What a nanobody needs to grip a mixed greasy and charged helical site on a Knr4/Smi1-like protein

The chemical problem here is a surface that asks for two things at once. The site is mostly helical. It offers greasy patches (Pro28, Leu29, Met35, Met154) set among charged residues: acidic Glu12, Glu19, Glu111 and Asp112, and basic Arg16, Lys31 and Lys151. A binder has to cover the grease without leaving charges unpaired or facing their own kind. The target is the Knr4/Smi1-like domain-containing protein from Paenibacillus elgii, and the binder is a nanobody. Everything said below about structure or binding was computed, not measured, and whether any of these designs really binds is unknown. Residues are numbered sequentially along each chain, not by an antibody scheme.

Target sequence: MKWKPLDSTIGEDEIRAVESEYSIQFPPLFKAFLMSYHYVSLQFDNVEVDGEYIGDCRFIELPSLSSEERLQPLDFLINAWEPLLSAGYVPFAECEDSQGPVCFDTMRRQEDGDCPVVWFLHDHLHELGEEMSRNRDYLAPCVRPIFGSFKEMMTVLCSREAAAEDTEE
Starting nanobody: EVQLVESGGGLVQAGGSLRLSCVASGIIVEKYVMAWYRQPPGNERDWVATIYEDFIKYADSVKGRFTVSRDNAKNTLYLQMNSLEPEDTATYYCWDFQNYIWGQGTLVTVSS

Predicted starting complex, target first:
Amino acid sequence: MKWKPLDSTIGEDEIRAVESEYSIQFPPLFKAFLMSYHYVSLQFDNVEVDGEYIGDCRFIELPSLSSEERLQPLDFLINAWEPLLSAGYVPFAECEDSQGPVCFDTMRRQEDGDCPVVWFLHDHLHELGEEMSRNRDYLAPCVRPIFGSFKEMMTVLCSREAAAEDTEE
Amino acid sequence: EVQLVESGGGLVQAGGSLRLSCVASGIIVEKYVMAWYRQPPGNERDWVATIYEDFIKYADSVKGRFTVSRDNAKNTLYLQMNSLEPEDTATYYCWDFQNYIWGQGTLVTVSS
Repeated sequence: MKWKPLDSTIGEDEIRAVESEYSIQFPPLFKAFLMSYHYVSLQFDNVEVDGEYIGDCRFIELPSLSSEERLQPLDFLINAWEPLLSAGYVPFAECEDSQGPVCFDTMRRQEDGDCPVVWFLHDHLHELGEEMSRNRDYLAPCVRPIFGSFKEMMTVLCSREAAAEDTEE
Repeated sequence: EVQLVESGGGLVQAGGSLRLSCVASGIIVEKYVMAWYRQPPGNERDWVATIYEDFIKYADSVKGRFTVSRDNAKNTLYLQMNSLEPEDTATYYCWDFQNYIWGQGTLVTVSS
């Protein structure tokens, strides 16, 4: 994964608006990532967790450059998985083929503001339903830890992208 | 209370170098996600570089010319700017992603 500035990037006010609206606090490195990229269509390779793979997962897409628009990609993903927010899980990526959302676990926020990264199987969330998905105790069997922090996630993904560039370019 | 104080700006000729400092209080630079931004006259702030522990990233426009570093004993963030160009003229700010704190900025003017 490469960090690069674009002609327009998501600004601090847009991030603050989402944080205020949903009463959440994103990990600082995730905010640095958002404020450094205009558009994110990155995906990560298959990650095996307890014999299951997550793959073809994409970070949220930034909104259109229309200045009248709301913070579409950030709040679209949050609204799509809103019950998890009540349980302290903040979605920031989604995976294709009904694999489910990737979230920050903000109830386990570390001293530096970073959060563990977890994944939920779509089918397990569907079986629970919206009411039960608001409760961490009912969610606990569905949670799949994948990274201990967003820093760990980004360190792994950047290392894999560097190796891929050496072979593909 | 968190405070960030930039210094080291000034007038320099194209091709020259400057080293900016950002002295922090109320946070520990070693543990926080910190960045340098710059605001050219009449323009919006542009990202320059981010540092978090050993994780460091640069904007393409400064890569190879600018180096971010820190001195943990002095709780200070640095920006070493080499091969300066007139397009680097801007007010330079350090930034704290946890607390949303900007410094007051330090002006760098690069003359042709």

Trial 1 combined Val33Thr in CDR1 with Phe97Gly in CDR3. Val33 had rested on the target's Pro28 and Leu29, while Phe97 covered Pro28, Lys31, Ala32 and Met35 and made a backbone hydrogen bond to Lys31. Under Val33Thr plus Phe97Gly, predicted affinity for the target went down by a large margin. The model found no trustworthy placement, so there were no new contacts to read. Both substitutions remove greasy surface, which probably hurt, but the pair can't be split. The start remained the best design so far.

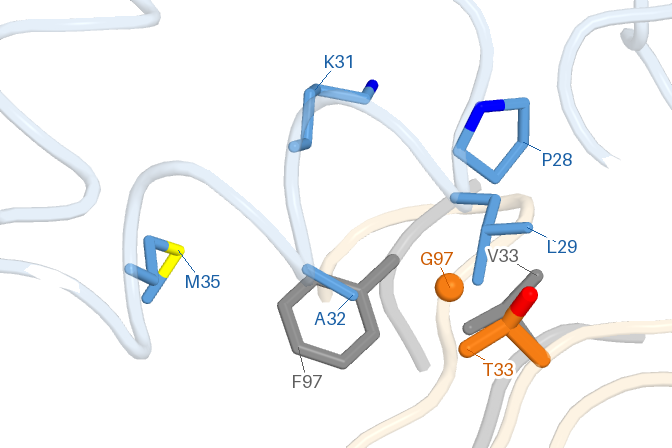
Close-up of Val33Thr and Phe97Gly, with the old side chains in gray, the new ones in orange and target residues Pro28, Leu29, Lys31, Ala32 and Met35 in blue; the variant is laid onto the earlier design's pose. In every panel, a dashed line is a polar contact in that particular model; the text counts only contacts that most of the models share.

Trial 2 was Tyr52Asp in CDR2. Tyr52 had touched the target's Leu29 and Lys151 and hydrogen-bonded to Asp112. Applied to the best design so far, Tyr52Asp was predicted to disfavor binding, again by a large margin, and it was dropped. No reliable pose came back. Losing the aromatic contact may have cost more, in this background, than a small acid could repay.

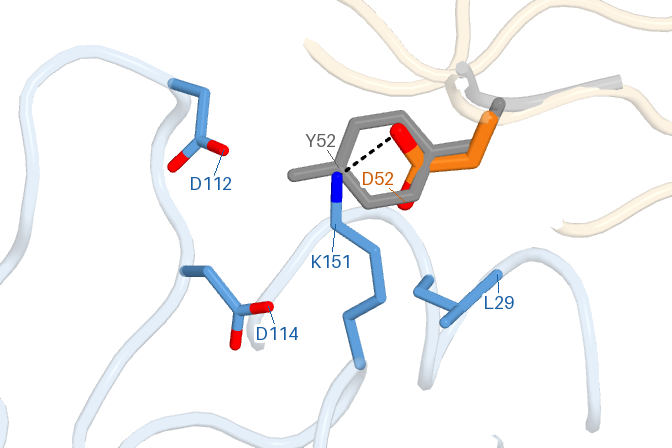
Close-up of Tyr52Asp with target residues Leu29, Asp112, Asp114 and Lys151.

Trial 3 was Phe97Tyr, at the CDR3 position that covered Pro28, Lys31, Ala32 and Met35. Scored Phe97Tyr. Predicted verdict: a plain gain, so Tyr97 was carried forward. The listed contacts were the same as before, including the backbone hydrogen bond to Lys31. Tyrosine keeps the ring and adds a polar hydroxyl, which may suit a partly charged surface, though the contacts alone don't show why it helped.

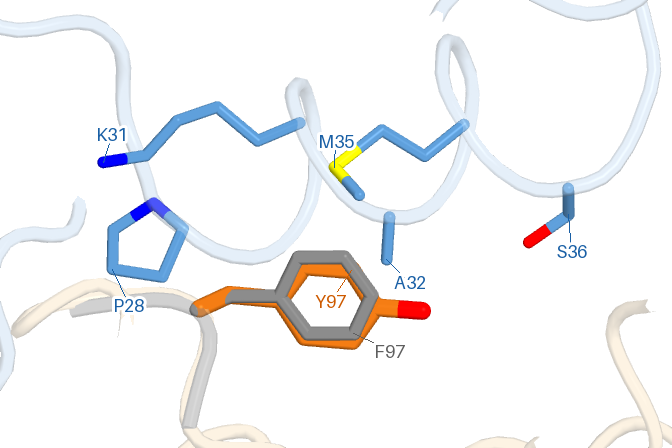
Close-up of Phe97Tyr with target residues Pro28, Lys31, Ala32, Met35 and Ser36.

Trial 4 was Tyr97His, replacing the side chain that now covered that same patch. Tyr97His was evaluated for its effect on binding to the target, and the predicted call was strongly unfavorable. Tyr97 stayed. The model gave no dependable pose. Histidine is smaller and more polar than tyrosine, so it probably covers the greasy part of this patch less well.

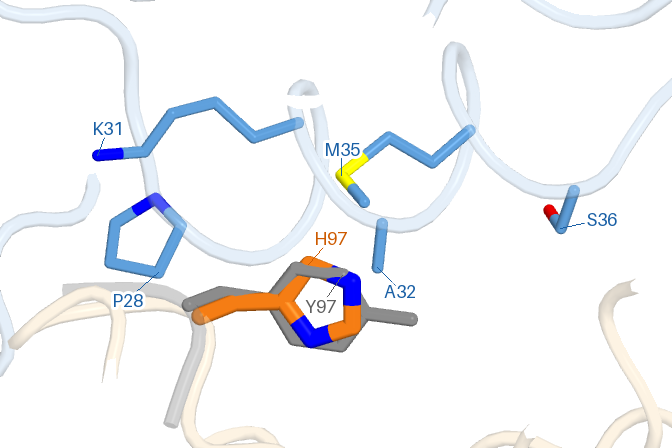
Close-up of Tyr97His with target residues Pro28, Lys31, Ala32, Met35 and Ser36.

Trial 5 paired Lys57Leu in CDR2 with Gln98Asn in CDR3. Lys57 had leaned on the target's Cys158, and Gln98 on Pro28. Once the double variant is adopted, the binder is predicted to bind the target more tightly; the gain was plain, and both substitutions were carried forward. Asn98 kept its contact with Pro28 and its side chain now hydrogen-bonded to the backbone of Asp112. Leu57 only grazed Tyr37. The new hydrogen bond is a likely contributor, but the two changes were never separated.

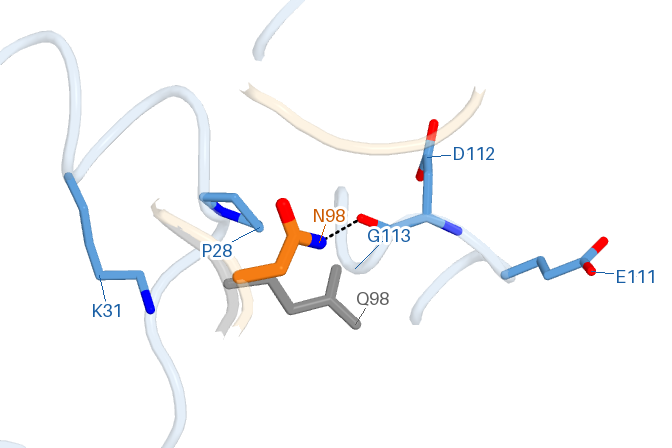
Close-up of Gln98Asn with target residues Pro28, Lys31, Glu111, Asp112 and Gly113.

Trial 6 joined Lys31Asn in CDR1 to Asn99Thr in CDR3. Lys31 of the binder had made only slight contact with the target's Asp112, and Asn99 had no steady contact. Together, Lys31Asn and Asn99Thr within the binding region of the binder were predicted to disfavor binding, to a plain degree, and neither was kept. Asn31 grazed Glu111 and Asp112, and Thr99 touched nothing steadily. Elsewhere, the binder's Trp47 lost Tyr37 and its Phe55 lost Met154. Giving up a positive charge beside two acids may have contributed, but the pair leaves that open.

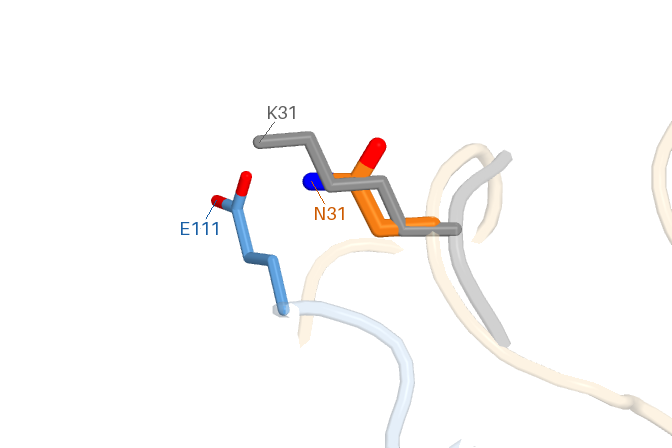
Close-up of Lys31Asn with target residue Glu111.

Trial 7 put Lys31Thr together with Tyr97Phe. Lys31 was the residue grazing Asp112, and Tyr97 the one covering Pro28, Lys31, Ala32 and Met35. Under Lys31Thr plus Tyr97Phe, predicted affinity for the target went down sharply, and the best design so far was unchanged. Yet Thr31 still grazed Asp112 and Phe97 kept every listed contact. The pair gives up a positive charge and a hydroxyl, but the contacts don't explain so large a drop.

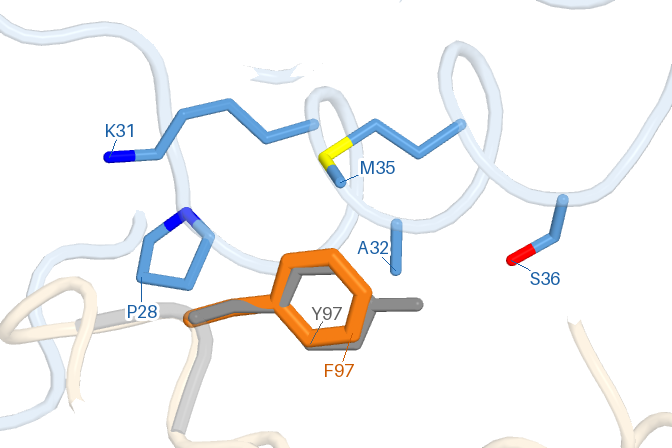
Close-up of Tyr97Phe with target residues Pro28, Lys31, Ala32, Met35 and Ser36.

Trial 8 was Lys31Thr alone, again at the residue in slight contact with Asp112. Applied to the best design so far, Lys31Thr was predicted to disfavor binding, plainly but less severely than the previous pair, and it was not kept. Thr31 grazed Asp112 as the lysine had, while Trp47 lost Tyr37. The missing positive charge near an acid is a reasonable suspect. The comparison also suggests that Tyr97Phe added to the harm in trial 7.

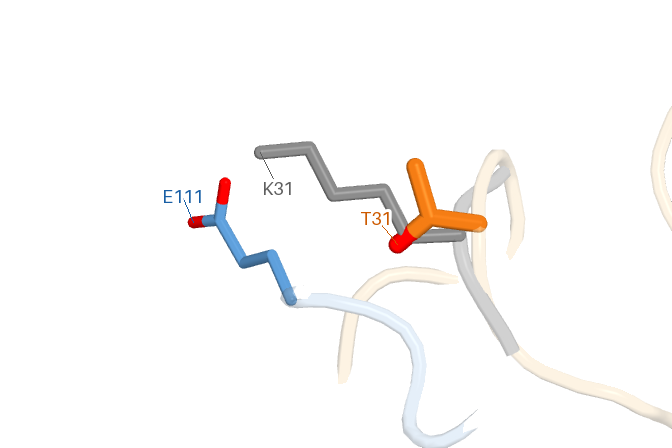
Close-up of Lys31Thr with target residue Glu111.

Trial 9 made four substitutions: Val33Ile, Phe55Leu, Tyr97Phe and Tyr100Asp. Val33 sat on Pro28 and Leu29; Phe55 on Leu29, Met154 and Cys158; Tyr97 on its usual patch. Tyr100 touched Glu12, Arg16, Glu19 and Lys31, with hydrogen bonds to Glu19 and Lys31. Scored the four together. Predicted verdict: a plain loss, so none was kept. Ile33 held its contacts, Leu55 lost Cys158 and Phe97 lost Met35. Asp100 ended up near Glu12, acid facing acid, which is a likely part of the problem. Trp95 also lost Glu12, and Asn98 lost both Pro28 and its hydrogen bond. No single change can be blamed.

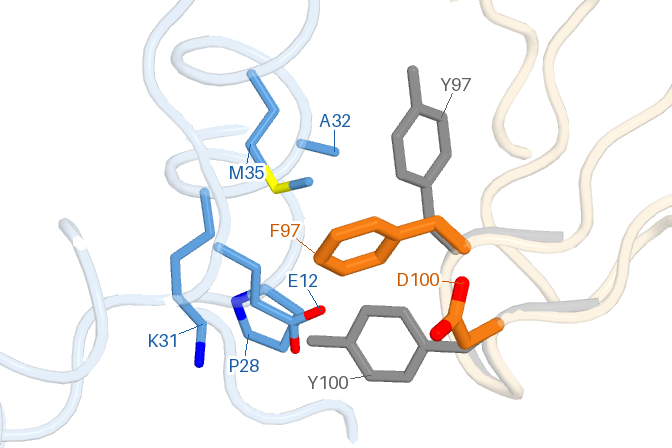
Close-up of Tyr97Phe and Tyr100Asp with target residues Glu12, Pro28, Lys31, Ala32 and Met35; the old binder is laid onto the new pose.

Trial 10 was Tyr97Pro, at the same aromatic position over Pro28, Lys31, Ala32 and Met35. Tyr97Pro was evaluated for its effect on binding to the target, and the predicted call was neutral, so Tyr97 stayed. Pro97 touched only Pro28 but kept the backbone hydrogen bond to Lys31. Trp95 lost Glu12 and Asn98 lost its hydrogen bond, while Tyr32 gained Asp112, Tyr52 gained Asp114 and Phe55 gained Lys151. Those gains may have offset the losses.

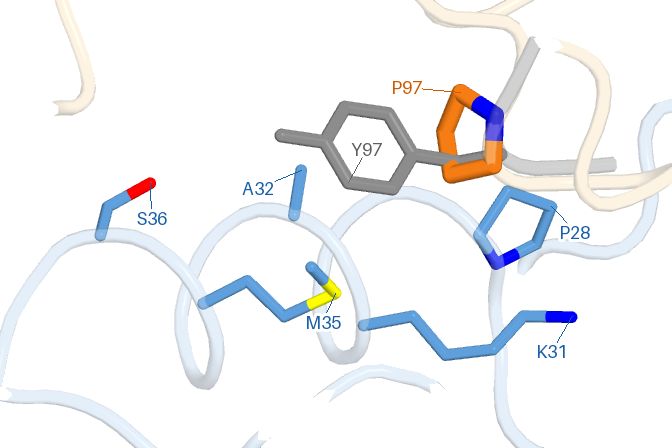
Close-up of Tyr97Pro with target residues Pro28, Lys31, Ala32, Met35 and Ser36.

Trial 11 was Asn99Thr alone, at a CDR3 residue with no steady target contact. Once the Asn99Thr variant is adopted, the binder is predicted to bind the target more loosely, to a plain degree, and Asn99 was retained. Thr99 made no steady contact either. Neighboring Tyr100 lost its packing against Glu19, so the effect may be indirect, but the contacts don't really explain it.

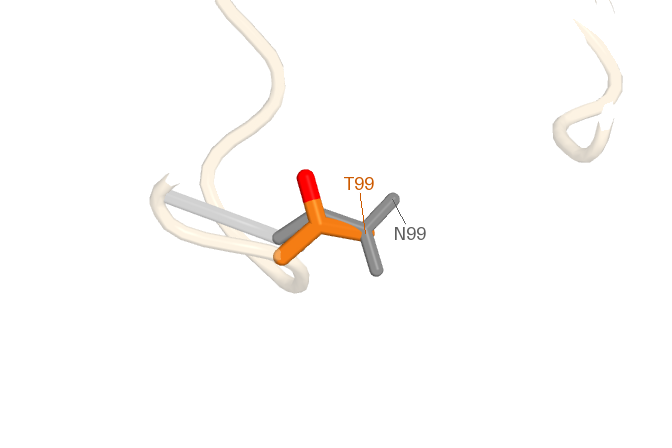
Close-up of Asn99Thr, with no target residue close enough to be drawn.

Trial 12 combined Ile28Thr, Lys31Asn and Tyr32His in CDR1 with Tyr52Asp in CDR2. Ile28 and Tyr32 had no steady contact, Lys31 grazed Asp112, and Tyr52 touched Leu29 and Lys151 and hydrogen-bonded to Asp112. These four substitutions within the binding region of the binder were predicted to favor binding to the target, a plain gain, and all were carried forward. Asp52 formed a salt bridge and a backbone hydrogen bond with Lys151. Asn31 grazed Glu111 and Asp112; Thr28 and His32 made no steady contact. Opposite charges meeting at Lys151 probably helped, but Tyr52Asp had failed alone in an earlier background, so the credit belongs to the set.

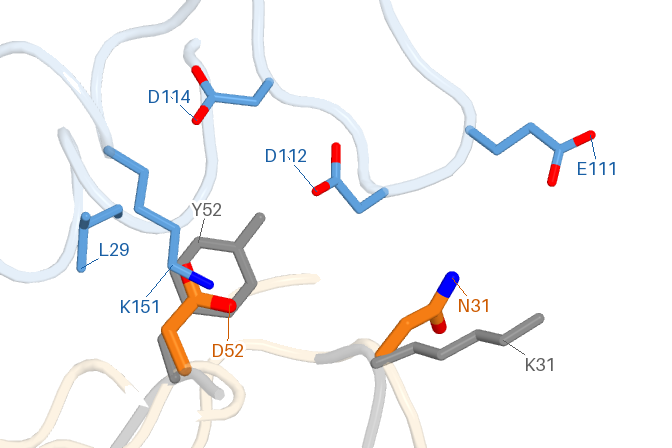
Close-up of Tyr52Asp and Lys31Asn with target residues Leu29, Glu111, Asp112, Asp114 and Lys151.

Trial 13 was Tyr100Gln. Tyr100 touched Glu12, Arg16, Glu19 and Lys31, and hydrogen-bonded to Glu19 and Lys31. Under Tyr100Gln, predicted affinity for the target went down by a large margin, and Tyr100 stayed. Gln100 kept only a hydrogen bond to Arg16, and Tyr97 lost its backbone hydrogen bond to Lys31. Glutamine is polar but has no aromatic ring, so it probably cannot replace tyrosine's broad contact.

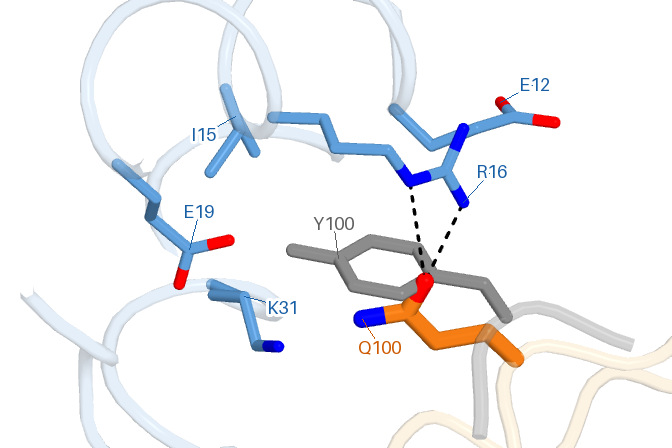
Close-up of Tyr100Gln with target residues Glu12, Ile15, Arg16, Glu19 and Lys31.

Trial 14 combined Asp52Ser, Glu53Ser, Trp95Tyr and Tyr97Arg. Asp52 and Glu53 both formed salt bridges with Lys151, Trp95 rested on Glu12 and Met35, and Tyr97 covered its usual patch. Applied to the best design so far, the set was predicted to disfavor binding strongly, and it was rejected. No credible pose emerged. Removing two acids that faced Lys151 and placing an arginine near Lys31 both look costly on charge grounds, but their shares are unknown.

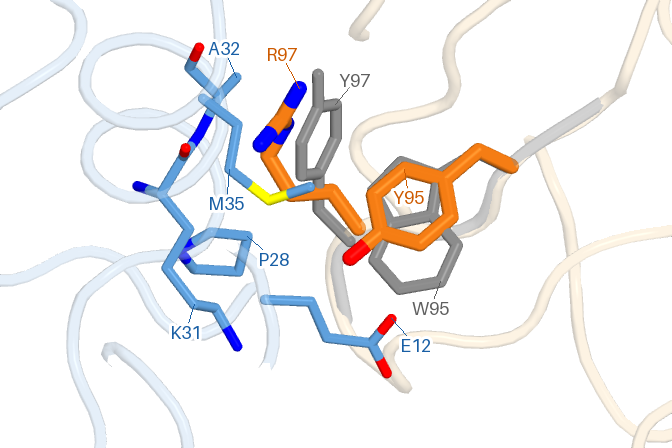
Close-up of Tyr97Arg and Trp95Tyr with target residues Glu12, Pro28, Lys31, Ala32 and Met35; the variant is laid onto the earlier design's pose.

Trial 15 combined Asp52Tyr, Leu57Arg, Tyr97Arg and Tyr100Asp. Asp52 paired with Lys151, Leu57 had no steady contact, and Tyr97 and Tyr100 held their places around Lys31. Scored the four together. Predicted verdict: a large loss, with nothing kept. The pose could not be trusted. Two aromatic side chains became charged ones at once, which is a plausible cause, though not an isolated one.

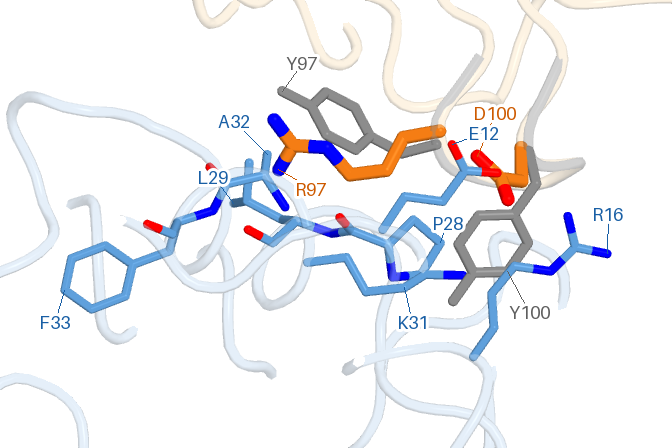
Close-up of Tyr97Arg and Tyr100Asp with target residues Glu12, Arg16, Pro28, Leu29, Lys31, Ala32 and Phe33; the variant is laid onto the earlier design's pose.

Trial 16 combined Asn31Val, Glu53Arg, Leu57Ser and Tyr97His. Asn31 grazed Glu111 and Asp112, Glu53 paired with Lys151, Leu57 touched nothing steadily, and Tyr97 covered its patch. The set was evaluated for its effect on binding to the target, and the predicted call was strongly unfavorable, so it was set aside. The modelled binder moved elsewhere: Arg53 paired with Asp123 and touched His126, Ser57 met Pro83, His97 met Ala80 and Glu94, and Val31 had no steady contact. Arginine at 53 would put like charge near Lys151 in the old pose, which may have helped displace it.

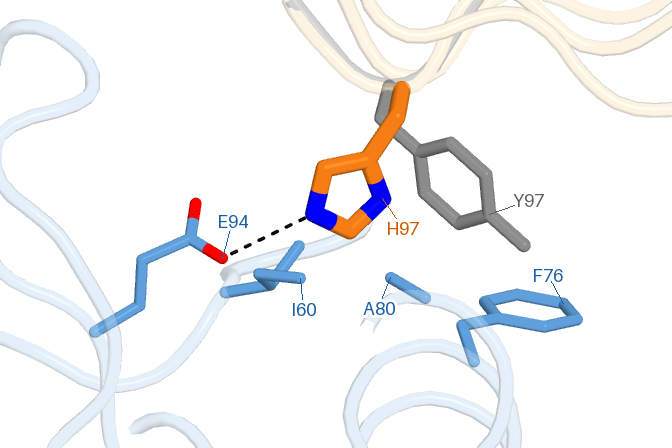
Close-up of Tyr97His with target residues Ile60, Phe76, Ala80 and Glu94; the old binder is laid onto the new pose.

Trial 17 was Ile56Leu in CDR2, at a residue with no steady target contact. Once the Ile56Leu variant is adopted, the binder is predicted to bind the target about as before, and Ile56 was kept. Leu56 made no steady contact either. Swapping one greasy side chain for another of the same size, away from the contacts, would be expected to change little.

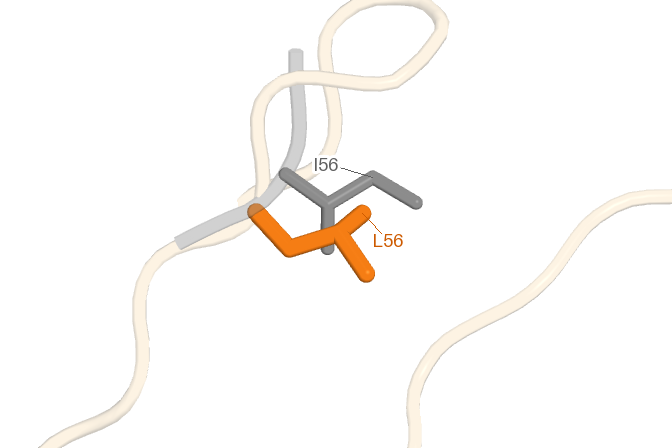
Close-up of Ile56Leu, with no target residue close enough to be drawn.

The overall best is therefore the design from trial 12, predicted to bind far better than the start. It carries Ile28Thr, Lys31Asn, Tyr32His, Tyr52Asp, Lys57Leu, Phe97Tyr and Gln98Asn.

Final nanobody: EVQLVESGGGLVQAGGSLRLSCVASGITVENHVMAWYRQPPGNERDWVATIDEDFILYADSVKGRFTVSRDNAKNTLYLQMNSLEPEDTATYYCWDYNNYIWGQGTLVTVSS

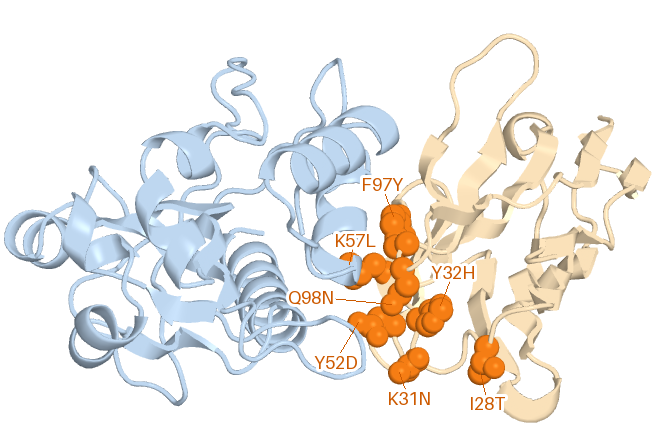
The whole final complex, with the target in pale blue, the binder in pale orange and the side chains that differ from the start as orange spheres.

As for what this target wants, the predictions favor tyrosines at binder positions 97 and 100, around the target's Lys31. At 100, glutamine alone was predicted to be far worse, and aspartate appeared only in losing sets. At 97, tyrosine beat phenylalanine and histidine failed, while arginine appeared only in failed sets. Proline, though, scored about level, so the ring is favored there rather than strictly required. Near Lys151, acids at 52 and 53 look well matched, but Asp52 succeeded only in company, and position 53 was never tested alone. Greasy Val33 and Phe55 suit the Pro28, Leu29 and Met154 surface, again without isolated tests. Asn98 is a sensible choice for reaching the backbone of Asp112, although it arrived with Leu57. Position 31 depends on context: threonine hurt alone, yet asparagine belongs to the best set. Asn99 is best left alone, for reasons the contacts don't reveal. What to avoid, on these predictions, is trading the CDR3 tyrosines for small polar or charged side chains, placing positive charge against Lys31 or Lys151, and setting an acid beside Glu12.